Antibody substitutions at the surface of an MmcQ/YjbR family protein

The surface covered by the binder was a patch of strands and neighbouring loops on an MmcQ/YjbR family DNA-binding protein from Vibrionaceae. It combined aromatic and other nonpolar side chains with several lysines. The binder was an antibody Fv, made of a heavy and a light variable domain.

Target sequence: MCDEESRVIRNEYIDYLLAKPCCEDSFPFGPEAHVFKVFNKMFALIGYRNEQLSITLKAAPEDVTFLTEEFTSIERGYHMNKKHWITITPSSDITVSMIEAWIDDSYSLVTSKLTKLEKSQIKK

Starting design: VH: QVQLQQSGPRLVRPSQTLSLTCAISGDSSSDRIQLYSWIRQSPSRGLEWLGRTLVFYKVSNDYAVSVKSRITVNPDTSRNQFTLQLNSVTPEDTALYYCARVRYDDEEQNYSVLAYWGQGTLVTVSS VL: QSALTQPASVSGSPGQSITISCTGTSSEFGNYYYVNWYQQHPDKAPKVLLYEVSKRPSGVSSRFSGSKSGNTASLTISGLQAEDQADYHCSSFTSSNKWVFGGGTKLTVL

A model of the two together, with the target as the first chain:
Amino acid sequence: MCDEESRVIRNEYIDYLLAKPCCEDSFPFGPEAHVFKVFNKMFALIGYRNEQLSITLKAAPEDVTFLTEEFTSIERGYHMNKKHWITITPSSDITVSMIEAWIDDSYSLVTSKLTKLEKSQIKK
Amino acid sequence: QVQLQQSGPRLVRPSQTLSLTCAISGDSSSDRIQLYSWIRQSPSRGLEWLGRTLVFYKVSNDYAVSVKSRITVNPDTSRNQFTLQLNSVTPEDTALYYCARVRYDDEEQNYSVLAYWGQGTLVTVSS
Amino acid sequence: QSALTQPASVSGSPGQSITISCTGTSSEFGNYYYVNWYQQHPDKAPKVLLYEVSKRPSGVSSRFSGSKSGNTASLTISGLQAEDQADYHCSSFTSSNKWVFGGGTKLTVL
């Protein structure tokens, strides 16, 4: 398993995130942390910690507790609110489809709190 | 409640290094991105942002162009502090110096507003 | 020298509304959405009044409102009170990850 495979997987996640409606990306914390927002609300962060890919996503507090107990490769948000965020270090026990589903859940959680006007722009 | 407490000398001679420390209390820093700034204020220039330190995946610092060649801002996570060093000072560096911290909003993750400020340290540069 | 231009002073009588402008170049404002306003009473550190152009932190009166059009942001204080006499500073967060401040506006309540 080489760095090229990790680079390919990272690019898939970036593309998946950018495909979310009204997604804007930026590097407000420097090049090591790639932030994804919808209407200025963060729903994902892709970063590298000790040269390992990490993916930080918002989740309901109950899901944060469940996922961090079920998966050793998932921890409470790295330098984020420990009740509302998880940080995933992709590993053999976590599939791309699972990460994409958790991305979808994070996006849905964040967009559920948008104004009616903002939500209408997403549906278009 | 987040509180910022400043310390450091009030008189510095020209050509020396100005060193200030900001201690942070009431902040669950392990649960938050650590983003702290130094700002100074003088009658002639108003509020002037000098630089910031960010502790996240790496320590990442950024400085105002006007002082970039002379400034260092460093975190001291073991003491829950951060510092300012401004080298080769002149009387033009006489000012009221503030440390400040961004407002951390779990929902918006907005880091553009400096919501918590230290008490200020008036530093005079004079021979 | 300030990157954001504010009037040096404004004045008003109790009960009136006043507006303080903050103007930048397109490089400071045209691509930047983060305009913040700070109130500073004498001998005190600045306090956040508004962030992201028009949002009020908890505890800030609805008499304070903000807007932005092109390269000009505005702070409006309605129902002016004696306690509003202070310095007011605008700021922005640039695309190069730097804070910039306006020169400040001294508000006098007559």

Every structure and binding outcome described here came from computation, and none from experiment. Binder residues carry the prefix H: for the heavy chain or L: for the light chain, while target residues have no prefix. Numbering is sequential along each chain and follows no antibody scheme. Each design was made from the current lead, initially the starting design, and compared with it.

1. The substitution H:F56K put a lysine in CDR-H2, the second binding loop of the heavy chain. The original phenylalanine lay against F29, A33, L45, Y78 and H79. This change within the binding region was predicted to disfavor binding to the target, and it was not kept. The variant could not be placed reliably on the target, so its contacts were unknown. Lysine probably suited this largely nonpolar pocket poorly, since burying a charge is costly without an opposite charge nearby.

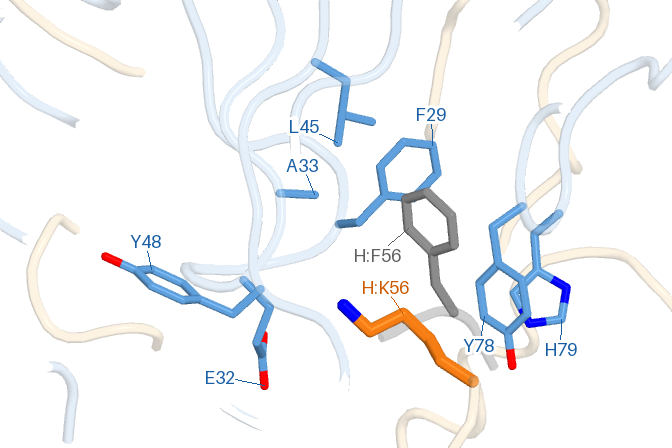
H:F56K beside F29, A33, L45, Y78 and H79, with the old side chain in gray, the new one in orange and target residues in blue. Only one of the repeated predictions is pictured each time, with dashes for its possible hydrogen bonds; the description keeps to bonds found in a majority of the models.

2. In CDR-H3, H:Y111M exchanged a tyrosine that rested on F29 for methionine. The model suggested that this left affinity lower than before, so the tyrosine stayed. No dependable structure of the complex emerged. Methionine is nonpolar but flexible, and it may have been a poor substitute for a flat, rigid ring against the aromatic side chain of F29.

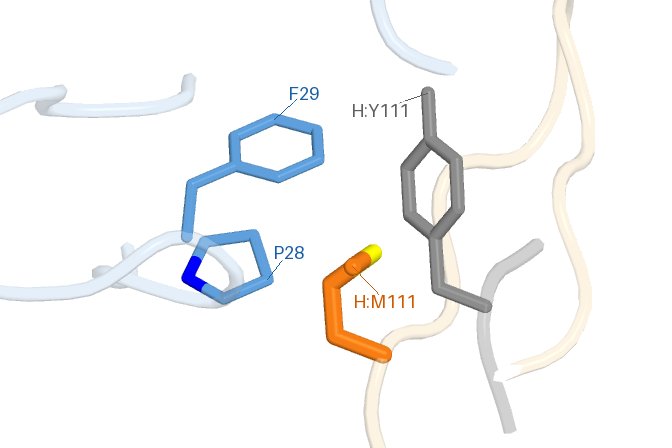
H:Y111M with target residues P28 and F29.

3. H:D31W placed tryptophan in CDR-H1, where an aspartate had touched K82. In this variant, predicted recognition of the target was poorer, and the current lead was unchanged. The position of the binder was too uncertain to assign new contacts. The large indole may have crowded the target loop, or the negative charge may have been useful near K82, even though the aspartate had formed no salt bridge.

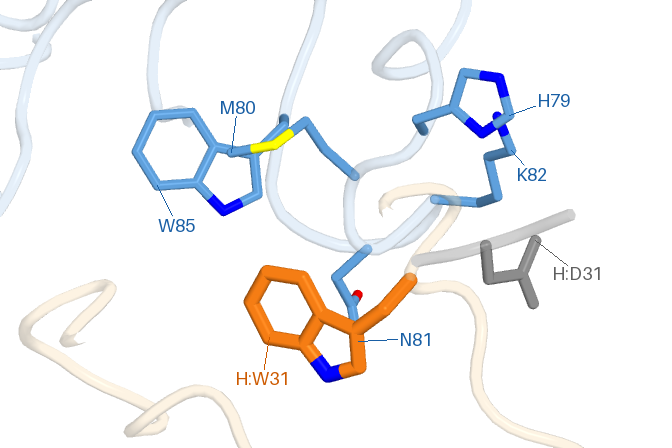
H:D31W, with the variant laid onto the earlier design's pose, near H79, M80, N81, K82 and W85.

4. H:D31I replaced the same aspartate next to K82 with isoleucine, a branched hydrocarbon. Its computed effect on binding was to weaken it, and it was set aside. Again the model did not settle on a bound arrangement. Two nonpolar residues of different size had now ranked below aspartate, which suggested that the loss of a small, charged group mattered and that the bulk of tryptophan was not the whole explanation.

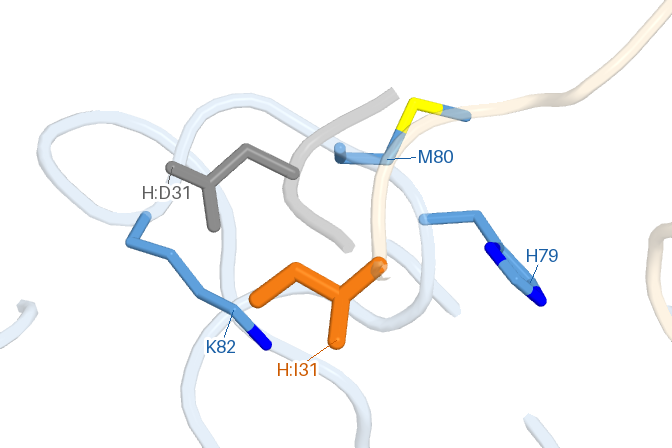
H:D31I with target residues H79, M80 and K82.

5. H:F56Y added a hydroxyl to the ring that sat among F29, A33, L45, Y78 and H79. With this substitution in place, the binder was expected to hold the target more loosely, so phenylalanine was retained. The modelled complex was too doubtful to show where the hydroxyl went. A plausible reading was that the pocket offered it too little room or no good hydrogen-bond partner. Even a conservative substitution can be costly at an enclosed site.

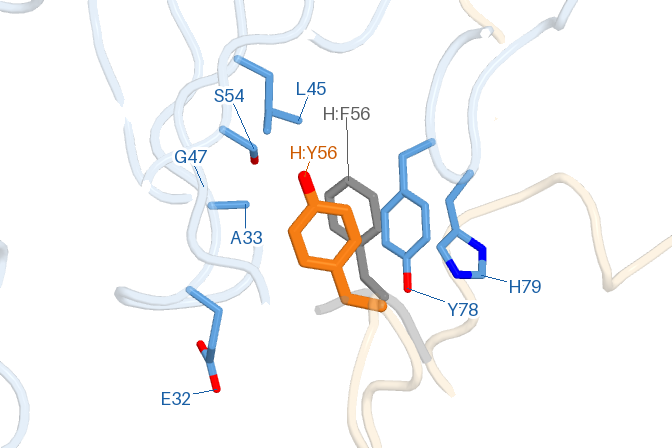
H:F56Y among A33, L45, G47, S54, Y78 and H79.

6. This design combined H:Y104V and H:E108D in CDR-H3. The tyrosine had made no consistent contact with the target, and the glutamate had formed a salt bridge with K41. Together the substitutions were predicted to favor binding, and the design became the current lead. H:V104 also lacked a lasting contact, but H:D108 paired with both K41 and K58. Its neighbour H:E107 gained packing against K58 and H84, along with a backbone hydrogen bond to W85. The shorter acid may have let the loop sit closer to the lysines, although the valine could also have reshaped the loop, and neither substitution was tested alone.

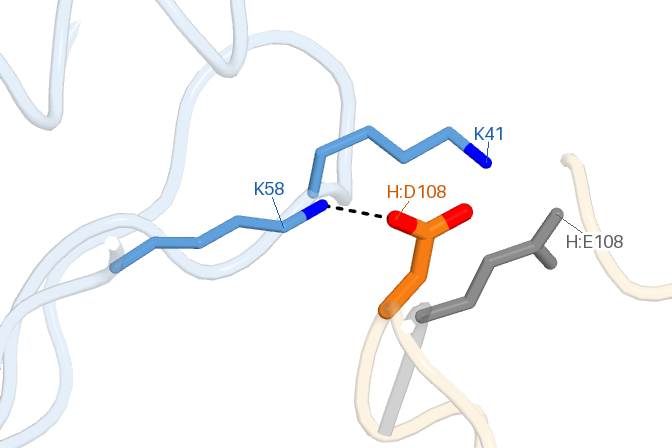
H:E108D with K41 and K58, the old binder laid onto the new pose.

7. H:F56A removed the ring that, in the current lead, contacted F29, A33, L45, H79 and M80. The model put affinity far lower than before, and the substitution was dropped. It gave no trustworthy placement of the binder. Alanine brings neither charge nor a polar group, so the likely cost was an unfilled pocket. Taken with lysine and tyrosine, this pointed to a need for both bulk and nonpolar character.

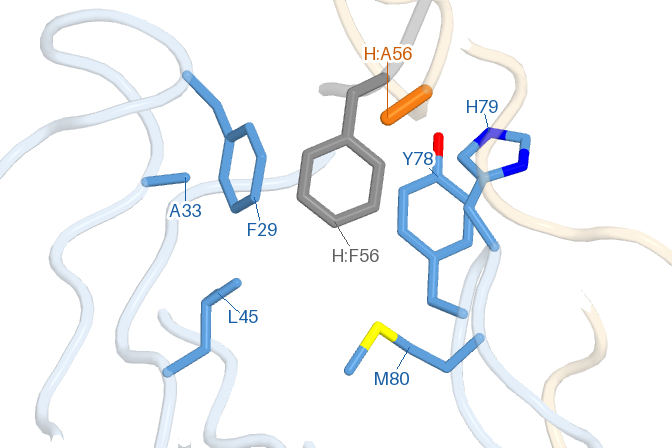
H:F56A, with the variant laid onto the earlier design's pose, among F29, A33, L45, Y78, H79 and M80.

8. H:Q109I introduced isoleucine in CDR-H3, where glutamine had lain against M80 and W85. Modelled recognition of the target was far better in this variant, which became the current lead. The isoleucine touched M80, and new packing appeared between H:R32 and M80, H:F56 and Y78, and H:Y111 and P28. Meanwhile K41 lost its salt bridges to H:D108 and L:E52, and L:N97 lost a hydrogen bond to the backbone of P28. A hydrocarbon probably suited the neighbourhood of the methionine better than an amide did, and closer packing across the interface appeared to outweigh the lost polar contacts.

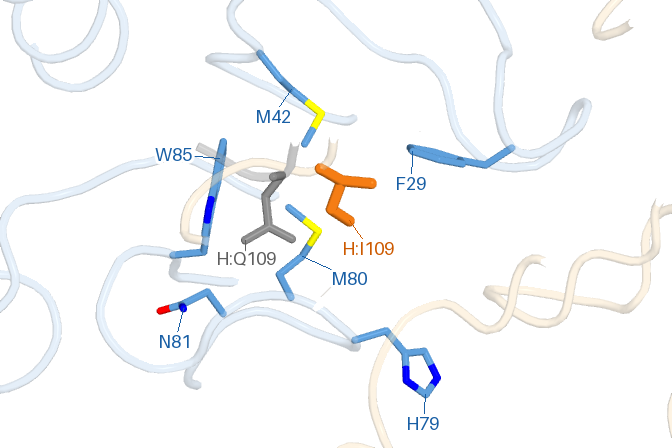
H:Q109I with target residues F29, M42, M80 and W85.

9. L:Y33K changed a tyrosine in CDR-L1 that leaned on F39 and N40 and formed a hydrogen bond with E118. What this did to predicted binding was weaken it greatly, and the tyrosine was kept. The lysine formed a salt bridge with E24 in place of those contacts. Elsewhere, the hydrogen bond from H:R52 to the P28 backbone disappeared, as did the backbone hydrogen bond between H:E107 and W85. The new ion pair apparently could not repay the loss of a ring that may have helped seat both chains.

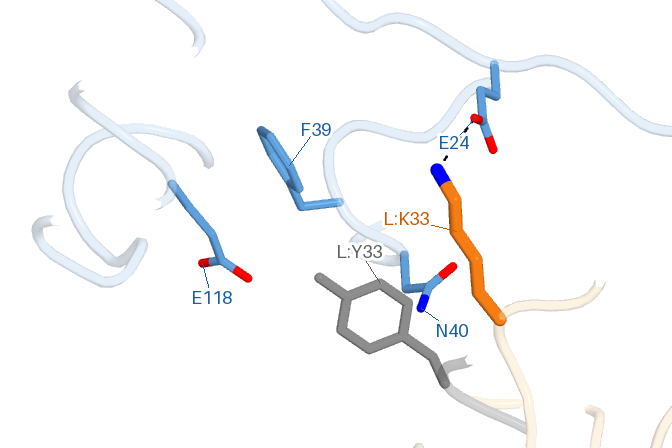
L:Y33K with target residues E24, F39, N40 and E118.

10. H:R32I and H:F56E were made together. The arginine in CDR-H1 had touched M80, and the phenylalanine had occupied the pocket of F29, A33, L45, Y78 and H79. Once both were introduced, the binder was predicted to bind far more loosely, and neither was carried forward. It adopted a different pose, in which H:I32 had no stable partner. H:E56 lay against Y78, H79 and K82, with hydrogen bonds to H79 and a salt bridge to K82, but had left F29, A33 and L45. This fitted the idea that the pocket disfavored charge, though the share of each substitution was unresolved.

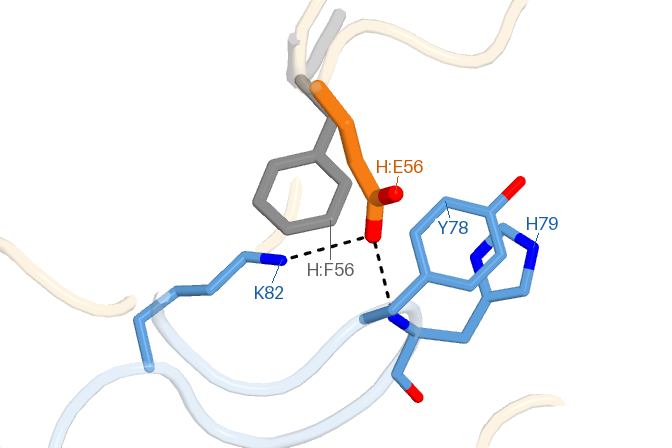
H:F56E with Y78, H79 and K82, the old binder laid onto the new pose.

11. This design paired H:S60H in CDR-H2 with H:D108Y in CDR-H3. The serine had only grazed F29, G30 and P31, while the aspartate had formed a salt bridge with K58. The pair was computed to disfavor binding strongly, and the current lead stood. The histidine met G30 and P31 and hydrogen-bonded to E32, and the tyrosine met N40 and K41 and hydrogen-bonded to N40. H:D106 also gained hydrogen bonds to N81 and W85. However, the aspartate's salt bridge was gone, H:I33 lost its backbone pairing with H79, and H:E107 lost its hold on H84 and W85. The larger side chains may have traded well-placed contacts for less useful ones, but neither could be blamed alone.

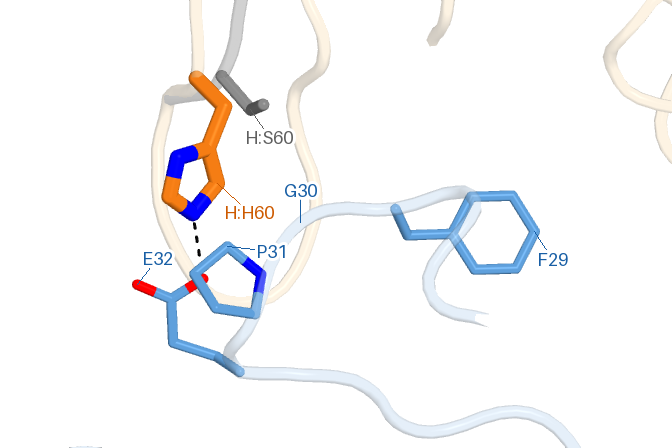
H:S60H beside F29, G30, P31 and E32.

12. H:Y57F was combined with L:Y33K. In CDR-H2, H:Y57 had stretched across A33, L45, G47, Y48, R49 and Y78 and hydrogen-bonded to S54, while L:Y33 had engaged F39, N40 and E118. The model suggested a much lower affinity, and the design was not kept. No reliable view of its contacts was obtained. Phenylalanine lacks the hydroxyl that could bond to S54, but L:Y33K had already caused a large predicted loss by itself, so the value of that hydroxyl remained open.

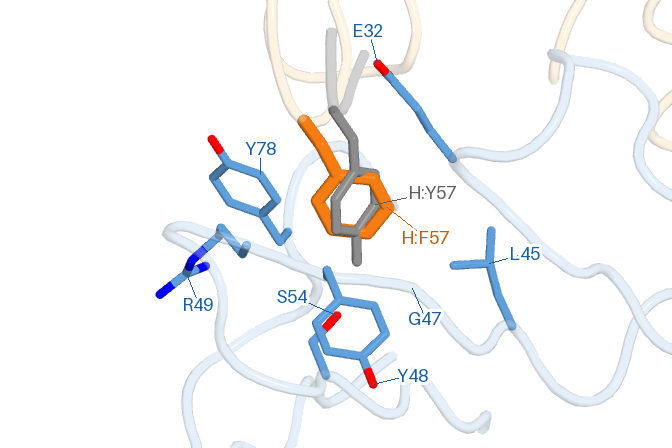
H:Y57F with L45, G47, Y48, R49, S54 and Y78.

13. H:R32Y put an aromatic ring in place of the arginine that rested on M80. Predicted recognition of the target was far poorer in this variant, so arginine remained. The tyrosine still touched M80 and made a backbone hydrogen bond to H79. Farther away, H:R52 and L:N97 lost their hydrogen bonds to the backbones of P28 and F27, respectively. The local contacts did not explain the result, although the distant losses hinted that the rigid ring had shifted the binder.

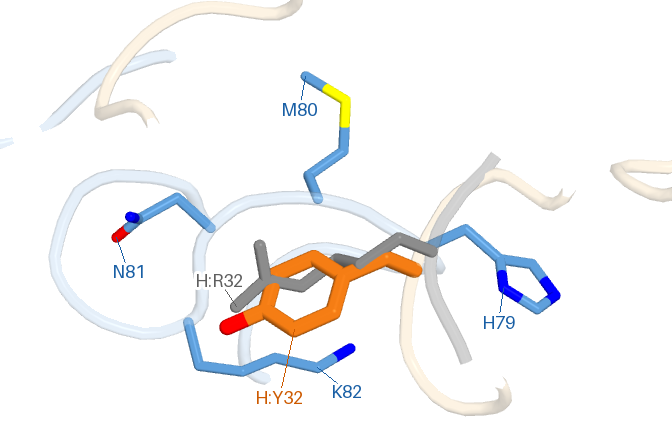
H:R32Y beside H79, M80, N81 and K82.

14. H:L54V shortened a leucine in CDR-H2 that contacted F29. Its modelled effect was to strengthen binding, and the design became the current lead. Valine preserved the contact with F29, and H:R32 gained packing against N81. The smaller side chain may have fitted more easily beside F29, but so modest a change in contacts offered only a partial explanation.

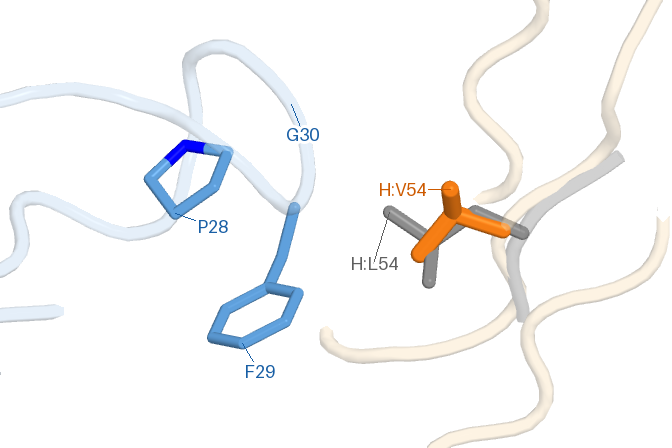
H:L54V with target residues P28, F29 and G30.

15. H:R32Q replaced the arginine, now lying along M80 and N81, with uncharged glutamine. With this substitution, the binder was expected to bind about as well as before, and the current lead was retained. Glutamine touched H79, M80 and N81. H:D108 exchanged its salt bridge with K58 for packing and a hydrogen bond to the backbone at M42, and H:I33 stopped packing against H79. A positive charge therefore seemed dispensable at H:32. A flexible polar side chain may have been enough, which also fitted the poorer designs containing tyrosine or isoleucine there.

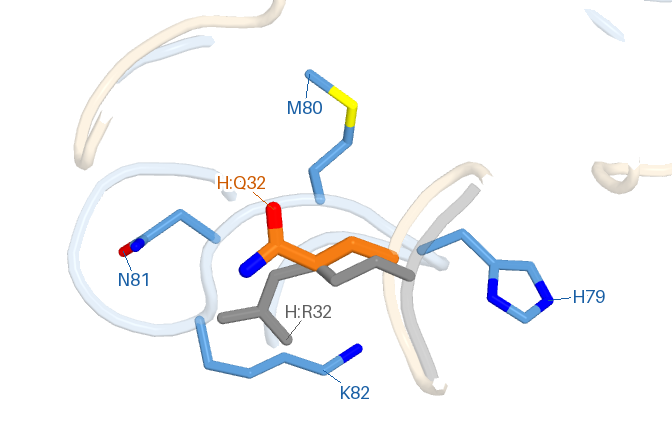
H:R32Q beside H79, M80, N81 and K82.

The best design overall was design 14, which carried H:L54V, H:Y104V, H:E108D and H:Q109I with an unchanged light chain. It ranked far above the starting design in predicted binding, and its interface was modelled with confidence.

Final design: VH: QVQLQQSGPRLVRPSQTLSLTCAISGDSSSDRIQLYSWIRQSPSRGLEWLGRTVVFYKVSNDYAVSVKSRITVNPDTSRNQFTLQLNSVTPEDTALYYCARVRVDDEDINYSVLAYWGQGTLVTVSS VL: QSALTQPASVSGSPGQSITISCTGTSSEFGNYYYVNWYQQHPDKAPKVLLYEVSKRPSGVSSRFSGSKSGNTASLTISGLQAEDQADYHCSSFTSSNKWVFGGGTKLTVL

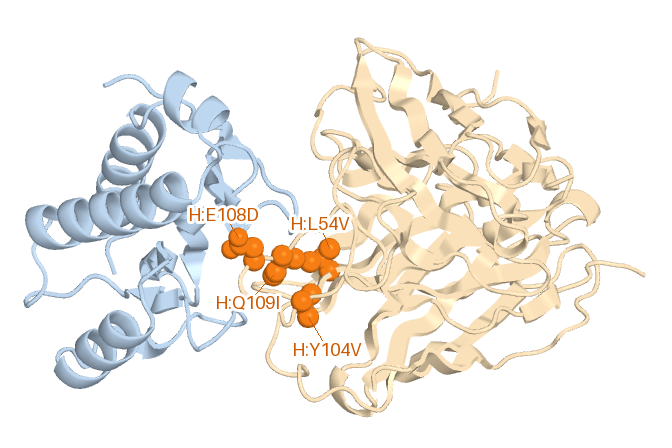
The whole final complex, with the target in pale blue, the binder in pale orange and the side chains that differ from the start as orange spheres.

The predictions favored a binder built around nonpolar contact with F29 and the adjoining pocket of A33, L45, Y78 and H79. Phenylalanine at H:56 ranked above every alternative tried, and H:Y57 extended the packing while bonding to S54. In the final model, F29 was also surrounded by H:I33, H:L35, H:V54, H:I109 and H:Y111. Branched hydrocarbons were preferred at two of these positions, valine over leucine at H:54 and isoleucine over glutamine at H:109, whereas H:111 did better with its ring than with methionine.

Around this core, the favored designs kept acidic side chains facing the target's lysines, with H:E107 paired to K58 and K113 and H:D108 to K58, although aspartate at H:108 was only ever introduced together with H:Y104V. They also kept aspartate at H:31, a flexible polar residue at H:32 and tyrosine at L:33 against F39, N40 and E118. The predictions argued against charge, a hydroxyl or a cavity at H:56, nonpolar replacements at H:31, tyrosine at H:32 and lysine at L:33. New salt bridges or extra contacts were no guarantee of better predicted binding, particularly when they came at the expense of core packing or of established backbone hydrogen bonds to H79 and W85.